Designing a nanobody against NATD1

The target is the protein NATD1: MAHSVLDSMDPSSSIRVEHDRKRRQFSVRLNGCHDRAVLLYEYVGKKTVDLQHTEVPDAFRGRGIAKHLAKAAMDFVVEEDLKAHLTCWYIQKYVKENPLPQYLERLQP

The starting binder is a nanobody of 112 residues: EVQLVESGGGLVQAGGSLRLSCVASGIDIELDFMAWYRQPPGNERDWVATIIGPYVSYADSVKGRFTVSRDNAKNTLYLQMNSLEPEDTATYYCWDFDNQIWGQGTLVTVSS

Predicted complex (target, then binder):
């Protein structure tokens, strides 16, 4: 097996979310695919972010990738002691389905 | 049209109690993700409490003193505020996450 194929067979089979702080994005890359699923955010205040846009290419759909991106973003908000506007429809949906107190206290309508 | 109208604010002495109402029209709030926020004078809005279906969560600063309830027959969300402190002085807002709207707010002033 080629080295790159073995990398795609990670025993956890978990979706791995990368966080690029300079680009202010979370992303997931599928093995053998150049495209990425992304969630974009911007700082709109000293300790406030706007979770703005989630884009999941068709090839990534049906694998729960948007859910993993939203979780990573909300966990980041909690870990960094931030407040969050939820512009992105999918993140609004994610929080409604996972109404953890640590998420709820940090929402900014 | 969906509307939220808050009422019940006023002047109360520290240690007192007050009940705020949020009357909804154009929607059935029984299952909605709704929240109470407050904005102290000169400050940003702070989260107070959230209700989603039967579940209620509170900010640490109000736990044990504030209670959220819902009267489905009147399509009304309540915030019962007990043991009020001057730090509770704020304009209180009701927010419906599912419909992305809030009301005009109701002012609560707690005097020492």
């Amino acid at each position: 097996m080629a080295h790159s194929v073995l990398d795609s067979m990670d025993p956890s089979s978990s979706i791995r979310v990368e966080h690029d702080r300079k680009r202010r994005q979370f992303s997931v890359r599928l093995n053998g695919c150049h495209d990425r699923a992304v969630l974009l955010y911007e700082y709109v205040g000293k300790k406030t972010v706007d979770l703005q846009h989630t884009e999941v290419p068709d090839a990534f759909r049906g694998r729960g990738i948007a859910k993993h991106l939203a979780k990573a973003a909300m966990d980041f908000v909690v870990e960094e002691d931030l407040k969050a506007h939820l512009t992105c429809w999918y993140i609004q949906k994610y929080v409604k389905e996972n109404p953890l107190p640590q998420y709820l206290e940090r929402l900014q309508p | 049209e969906v509307q939220l109208v808050e009422s019940g604010g006023g002047l109360v002495q520290a240690g007192g109690s007050l009940r705020l109402s949020c009357v909804a029209s154009g929607i059935d709030i029984e299952l909605d993700f709704m929240a109470w926020y407050r904005q102290p004078p000169g400050n940003e809005r702070d989260w107070v409490a959230t209700i989603i279906g039967p579940y209620v969560s509170y900010a640490d600063s109000v736990k044990g003193r504030f209670t959220v309830s819902r009267d489905n027959a009147k399509n009304t969300l309540y915030l019962q505020m007990n043991s009020l402190e001057p730090e509770d002085t704020a304009t209180y807002y009701c927010w419906d996450f599912d419909n992305q709207i809030w009301g005009q707010g109701t002012l609560v002033t707690v005097s020492s």

The site on the target combines helical residues (Q92, V95, K96, P101, L104, E105), strand residues (K83, L86) and loop residues (P99, L107, P109). Numbering runs sequentially along each chain, rather than by an antibody scheme. All structures and effects on binding described here are computed, not measured.

The starting nanobody meets this site with all three CDR loops and its framework. Binder F33, W47 and T50 gather around target L104, and binder I52 rests on target P99. Binder Y37, W95 and W102 lie against target P109, with Y37 also hydrogen bonding to the backbone of target L107. In CDR3, F97 touches target L86 and Q92, while D98 forms a salt bridge with target K96. Every mutation below is made in the binder, on the running best, which at first is the starting design.

The first variant is I52->V/F97->L. I52, in CDR2, contacts target P99, and F97 contacts target L86 and Q92. The pair is predicted to be neutral and is not kept. V52 still reaches P99. L97 retains Q92 but loses target L86, whose backbone now forms a hydrogen bond with binder Q100. Both smaller side chains may be tolerated, or their effects may cancel.

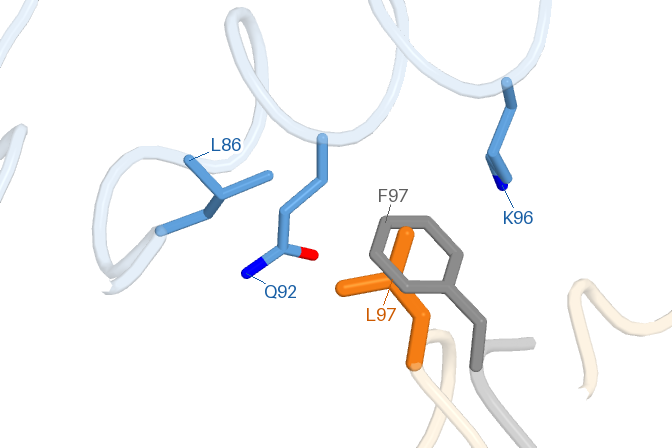
F97->L beside target L86, Q92 and K96, with the old side chain gray, the new one orange and target residues blue. Dashes in these pictures mark polar contacts in a single prediction; the text goes by what most predictions agree on, which may be fewer bonds.

Next is S57->N/D98->Y. S57, in CDR2, only grazes target P101 and L104, while D98 pairs with target K96. Predicted affinity is much lower, and no reliable binding pose emerges. Tyrosine cannot supply the negative charge that complements the lysine, which is a plausible cause, though the asparagine may also contribute.

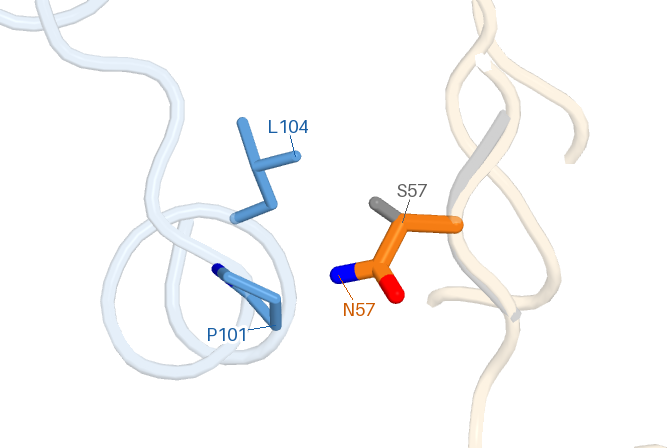
S57->N near target P101 and L104, with the variant superimposed on the earlier design's pose.

T50->P/D98->G changes the threonine lying against target L104 and, again, the partner of target K96. The predicted effect is negative, and the binder's placement becomes uncertain. Glycine gives up the salt bridge, while proline removes a backbone hydrogen bond donor and may distort the strand entering CDR2. Either could be responsible.

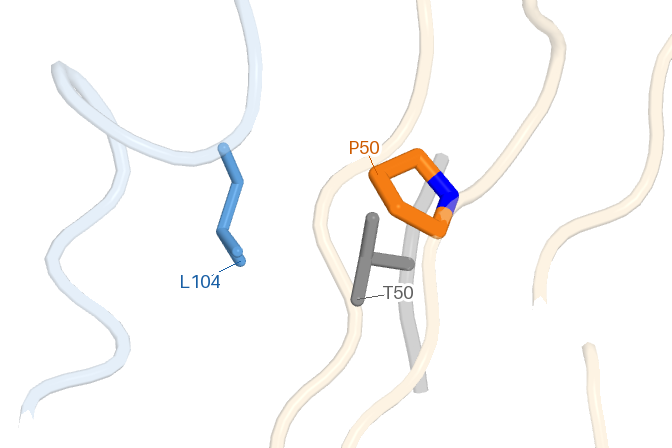
T50->P next to target L104.

In L31->M/F97->L, the CDR1 leucine has no consistent contact with the target, and the phenylalanine touches target L86 and Q92. This variant is expected to enhance affinity and becomes the running best. M31 makes no lasting contact either, and L97 keeps only Q92, so the contacts do not explain the gain. Since F97->L has appeared only with a second mutation, neither change can take the credit alone.

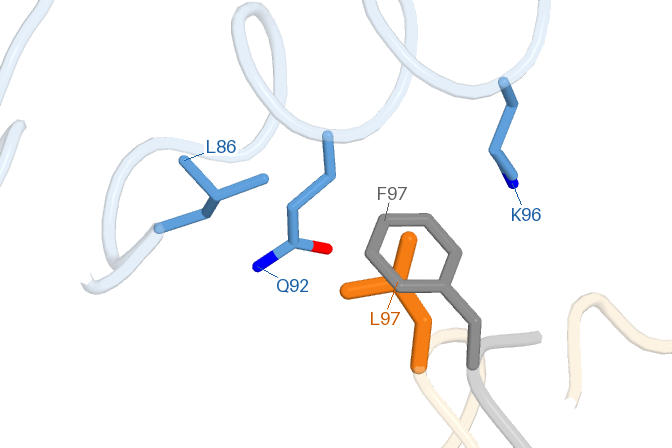
F97->L among target L86, Q92 and K96.

I52->G/W95->F alters the side chain on target P99 and the CDR3 tryptophan on target P109. It is predicted to be strongly deleterious, with no dependable pose. Prolines offer nonpolar rings that sit well against aliphatic and aromatic groups. Removing one side chain and shrinking the other probably leaves these rings less covered, although the two effects cannot be separated.

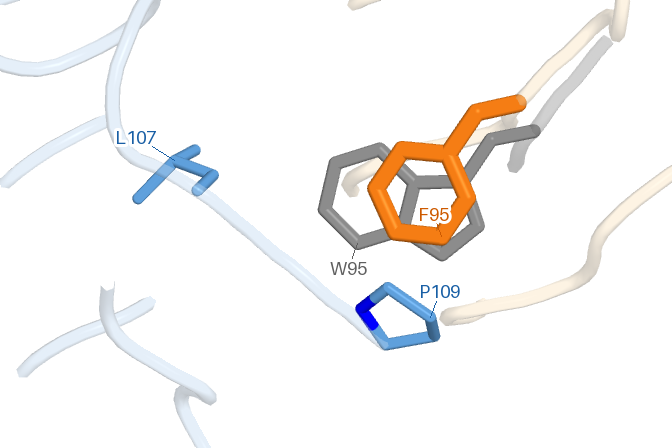
W95->F near target L107 and P109.

T50->A/I52->V trims the residues that contact target L104 and P99, respectively. Predicted affinity is lower. A50 hardly reaches L104, and V52 now lies against target K96 instead of P99. Valine was part of a neutral pair earlier, so suspicion falls on the alanine and its thinner contact with the leucine, but the background has changed too.

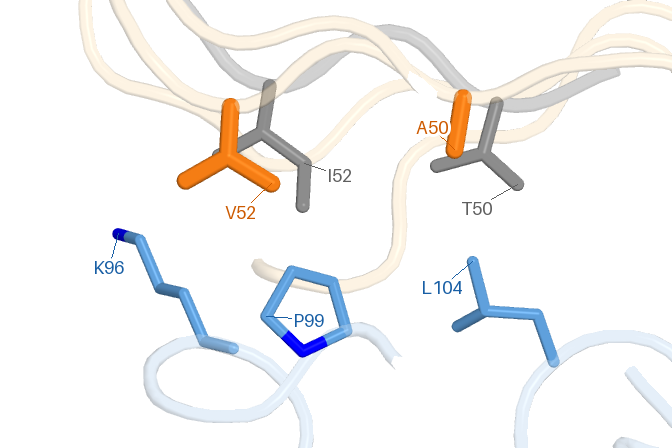
T50->A and I52->V with target K96, P99 and L104.

Now consider F33->E/W95->Y. In the running best, F33 of CDR1 touches target V95, K96, L104 and L107, and binder W95 covers target P109. The variant is expected to reduce affinity sharply, and it finds no convincing pose. Placing a carboxylate in a largely nonpolar patch is likely to be costly, even with a lysine nearby. Tyrosine also offers the proline less ring surface than tryptophan does.

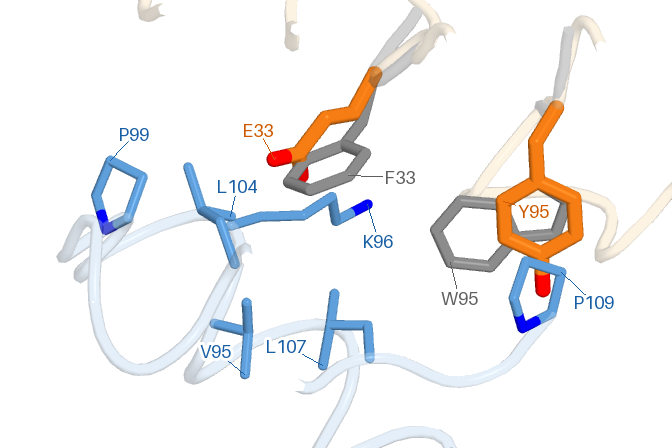
F33->E and W95->Y with target V95, K96, L104, L107 and P109, the variant overlaid on the earlier design's pose.

S57->R/L97->A replaces the serine at the edge of target P101 and L104, together with the leucine on target Q92. The predicted effect is strongly negative, and the complex has no well-defined arrangement. Arginine brings a charge toward a nonpolar surface, while alanine may be too short to reach Q92. Both are reasonable suspects.

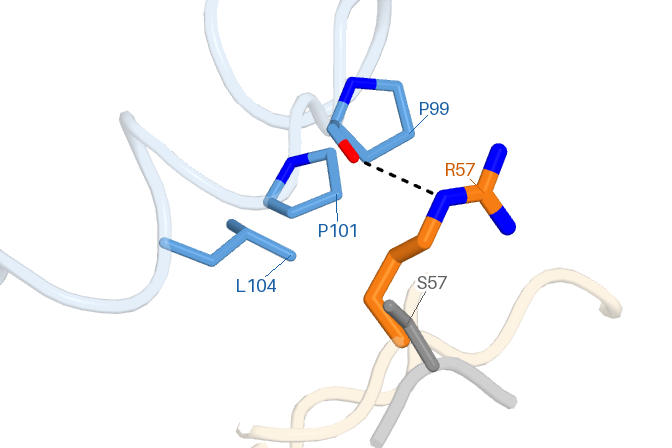
S57->R near target P99, P101 and L104.

T50->W/S57->Y puts aromatic rings at two positions by target L104, where the threonine makes contact and the serine only brushes it and target P101. The pair is predicted to be deleterious. W50 contacts target L104 and L107 and hydrogen bonds to the L104 backbone, and Y57 lies on P101 and L104. Binder I52 also reaches L104, and binder D46 gains a salt bridge with target K83. However, binder F33 and W47 both lose L104, and F33 loses target V95. The added bulk seems to displace existing packing, so new contacts need not mean a better interface.

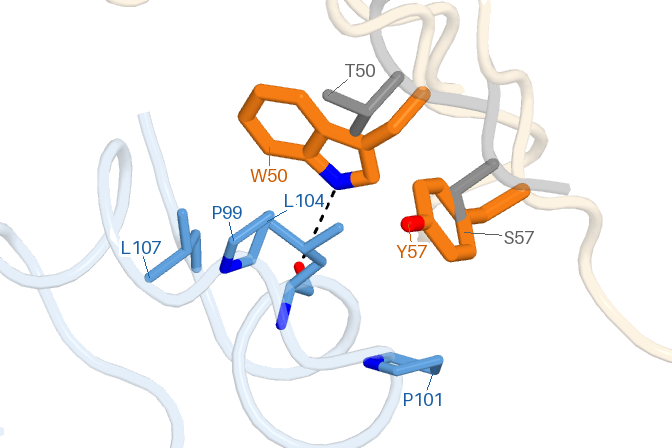
T50->W and S57->Y with target P99, P101, L104 and L107.

The single mutation F33->M exchanges the ring that touches target V95, K96, L104 and L107 for a flexible chain. It is predicted to be neutral, and phenylalanine stays. M33 keeps these contacts except L107. Target K96 gains packing from binder I52 and D98 and a hydrogen bond from the backbone of binder M31. The position apparently accepts a sizeable nonpolar group without requiring a ring.

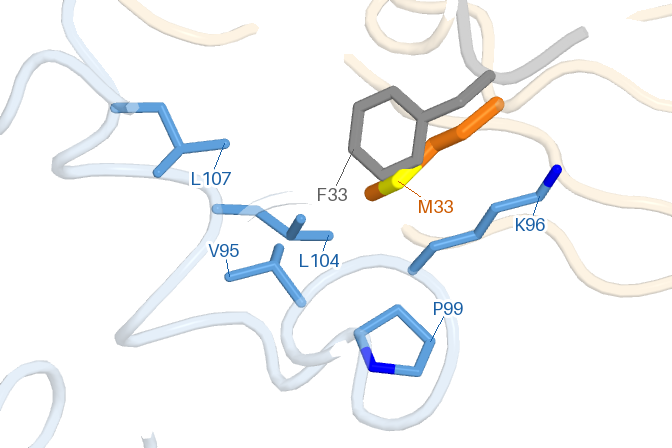
F33->M among target V95, K96, P99, L104 and L107.

T50->I/I52->F enlarges the side chains resting on target L104 and P99. Predicted affinity is far lower, and no trustworthy pose is found. Both replacements are hydrophobic, like the surface they face, so the trouble is more likely one of shape, with either or both crowding this part of the interface.

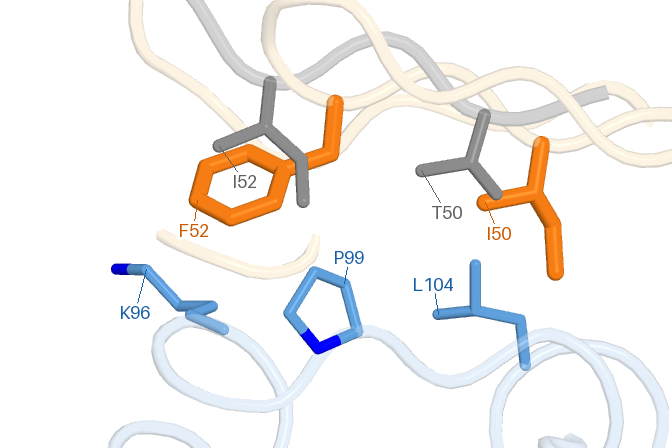
T50->I and I52->F beside target K96, P99 and L104.

L97->I swaps the leucine on target Q92 for its isomer. The mutation is predicted to be strongly deleterious, leaving the binder without a settled pose. Size and hydrophobicity are essentially unchanged, but isoleucine branches at the beta carbon, next to the backbone, whereas leucine and phenylalanine branch farther out. That early branch may disturb the conformation of CDR3 or its fit against the target.

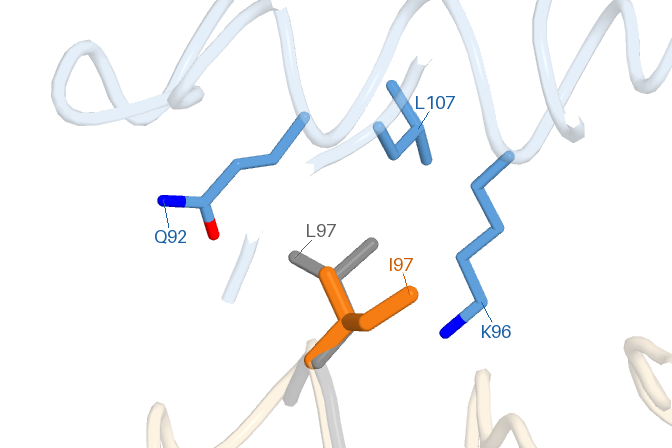
L97->I with target Q92, K96 and L107.

I52->N/L97->V changes the residues that meet target P99 and Q92, respectively. A large reduction in affinity is expected, and the pose is again unresolved. Valine is beta-branched like isoleucine, so the result fits the same explanation at position 97. A polar asparagine facing the proline may add a penalty of its own.

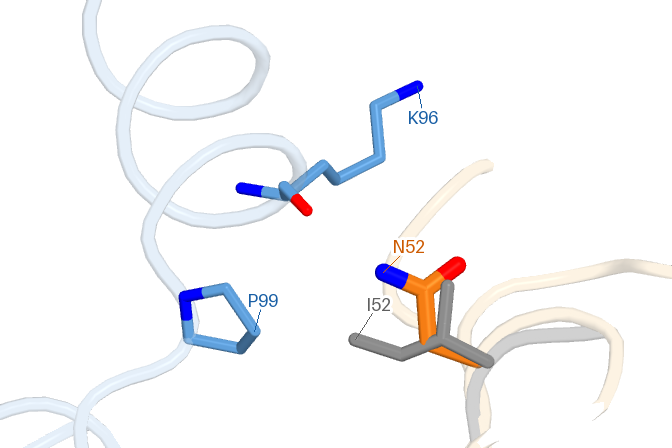
I52->N near target K96 and P99, with the variant placed on the earlier design's pose.

S57->F changes only the serine that skims target P101 and L104. The predicted effect is positive, and this variant becomes the running best. F57 packs against target P99 and L104, probably covering nonpolar surface that serine was too small to reach. The similar tyrosine came paired with T50->W, which suggests that the tryptophan caused that variant's predicted loss, though the tyrosine hydroxyl is not ruled out.

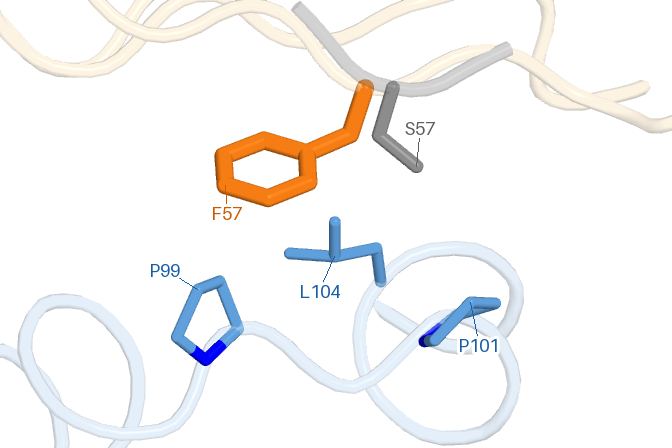
S57->F beside target P99, P101 and L104.

T50->I now appears alone, replacing the threonine against target L104. It is expected to reduce affinity. I50 still touches L104, and binder D46 gains a salt bridge with target K83, but binder W47 loses L104 and binder F33 loses target V95. Much the same rearrangement accompanied W50, suggesting that extra bulk here pushes neighboring side chains off the target.

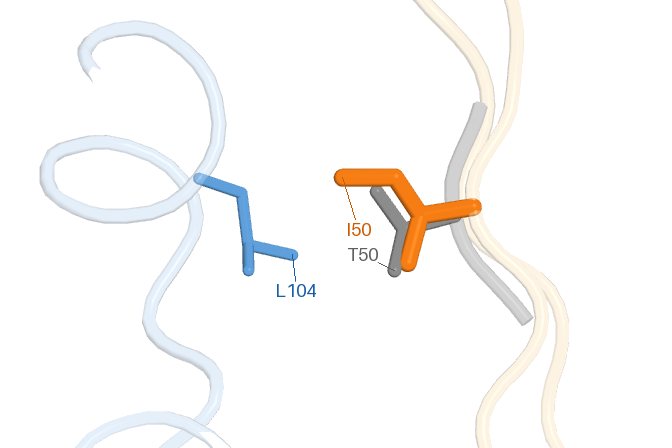
T50->I next to target L104.

Y55->E/V56->P changes two CDR2 residues that have no persistent contact with the target. Predicted affinity is higher, and the variant becomes the running best. Neither new residue makes a stable contact, and binder F33 loses target V95, so the contacts offer no explanation. Proline might stiffen the loop beside F57, but that is conjecture, and the glutamate could matter as much.

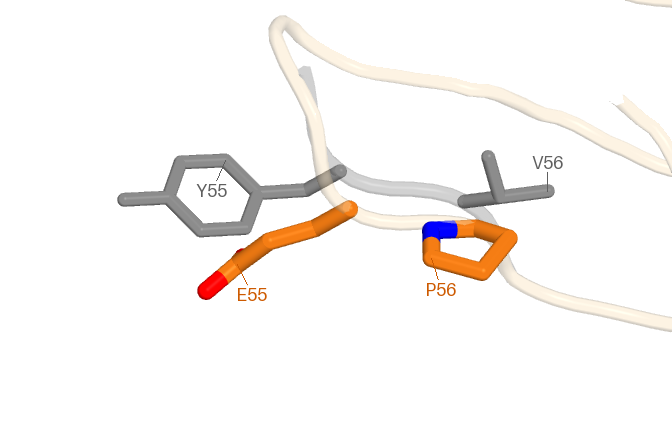
Y55->E and V56->P, with no target residue close enough to be drawn.

In F33->L/P54->D, the phenylalanine contacts target K96, L104 and L107, while the CDR2 proline has no regular partner on the target. Predicted affinity is about unchanged, so the pair is not kept. L33 retains only K96, and D54 makes no consistent contact. Meanwhile, binder L97 reaches target L86, and target K96 gains packing from binder D98 and a hydrogen bond from the backbone of binder M31. These gains may offset the lost packing.

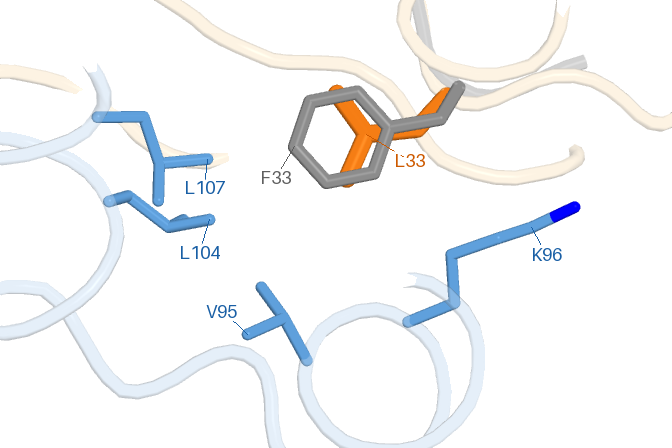
F33->L among target V95, K96, L104 and L107.

The best design overall carries L31->M/Y55->E/V56->P/S57->F/F97->L. Its predicted affinity is far higher than that of the start, and its interface is modelled with moderate confidence.

Its sequence is: EVQLVESGGGLVQAGGSLRLSCVASGIDIEMDFMAWYRQPPGNERDWVATIIGPEPFYADSVKGRFTVSRDNAKNTLYLQMNSLEPEDTATYYCWDLDNQIWGQGTLVTVSS

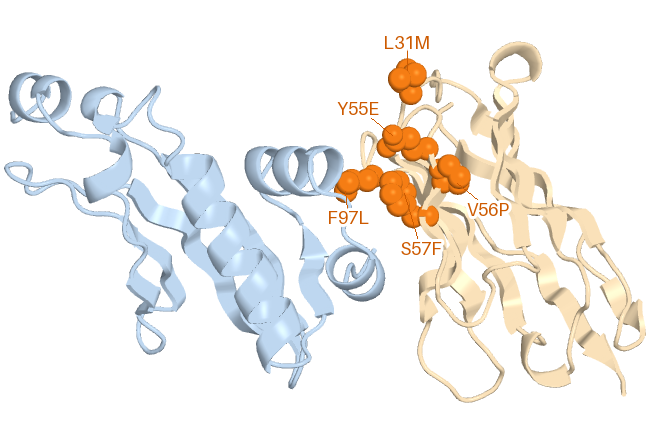
The whole final complex, with the target pale blue, the binder pale orange and the side chains that differ from the start as orange spheres.

For this target, the predictions favor well-fitted nonpolar cover over P99, L104, L107 and P109. Binder F33, W47, T50 and F57 share target L104, while I52 and F57 cover target P99. Phenylalanine at 57 is the one gain traced to a single mutation. Position 33 suits a sizeable hydrophobic residue, with methionine comparable to phenylalanine. Position 50 favors threonine, as every variant that replaced it ranked lower, and position 52 seems to suit a medium aliphatic side chain. Binder W95 covers target L107 and P109, assisted by Y37 and its hydrogen bond to the L107 backbone.

In CDR3, the predictions favor leucine at 97 against target Q92 and an acidic D98 opposite target K96, while binder Q100 hydrogen bonds to the backbone of target L86. The support for keeping W95 and D98 comes only from paired mutations, as does that for M31, E55 and P56, which have no steady target contact in the best design. The predictions argue against beta branching at 97, extra bulk at 50 and, less certainly, charged or polar side chains facing the target's nonpolar patch.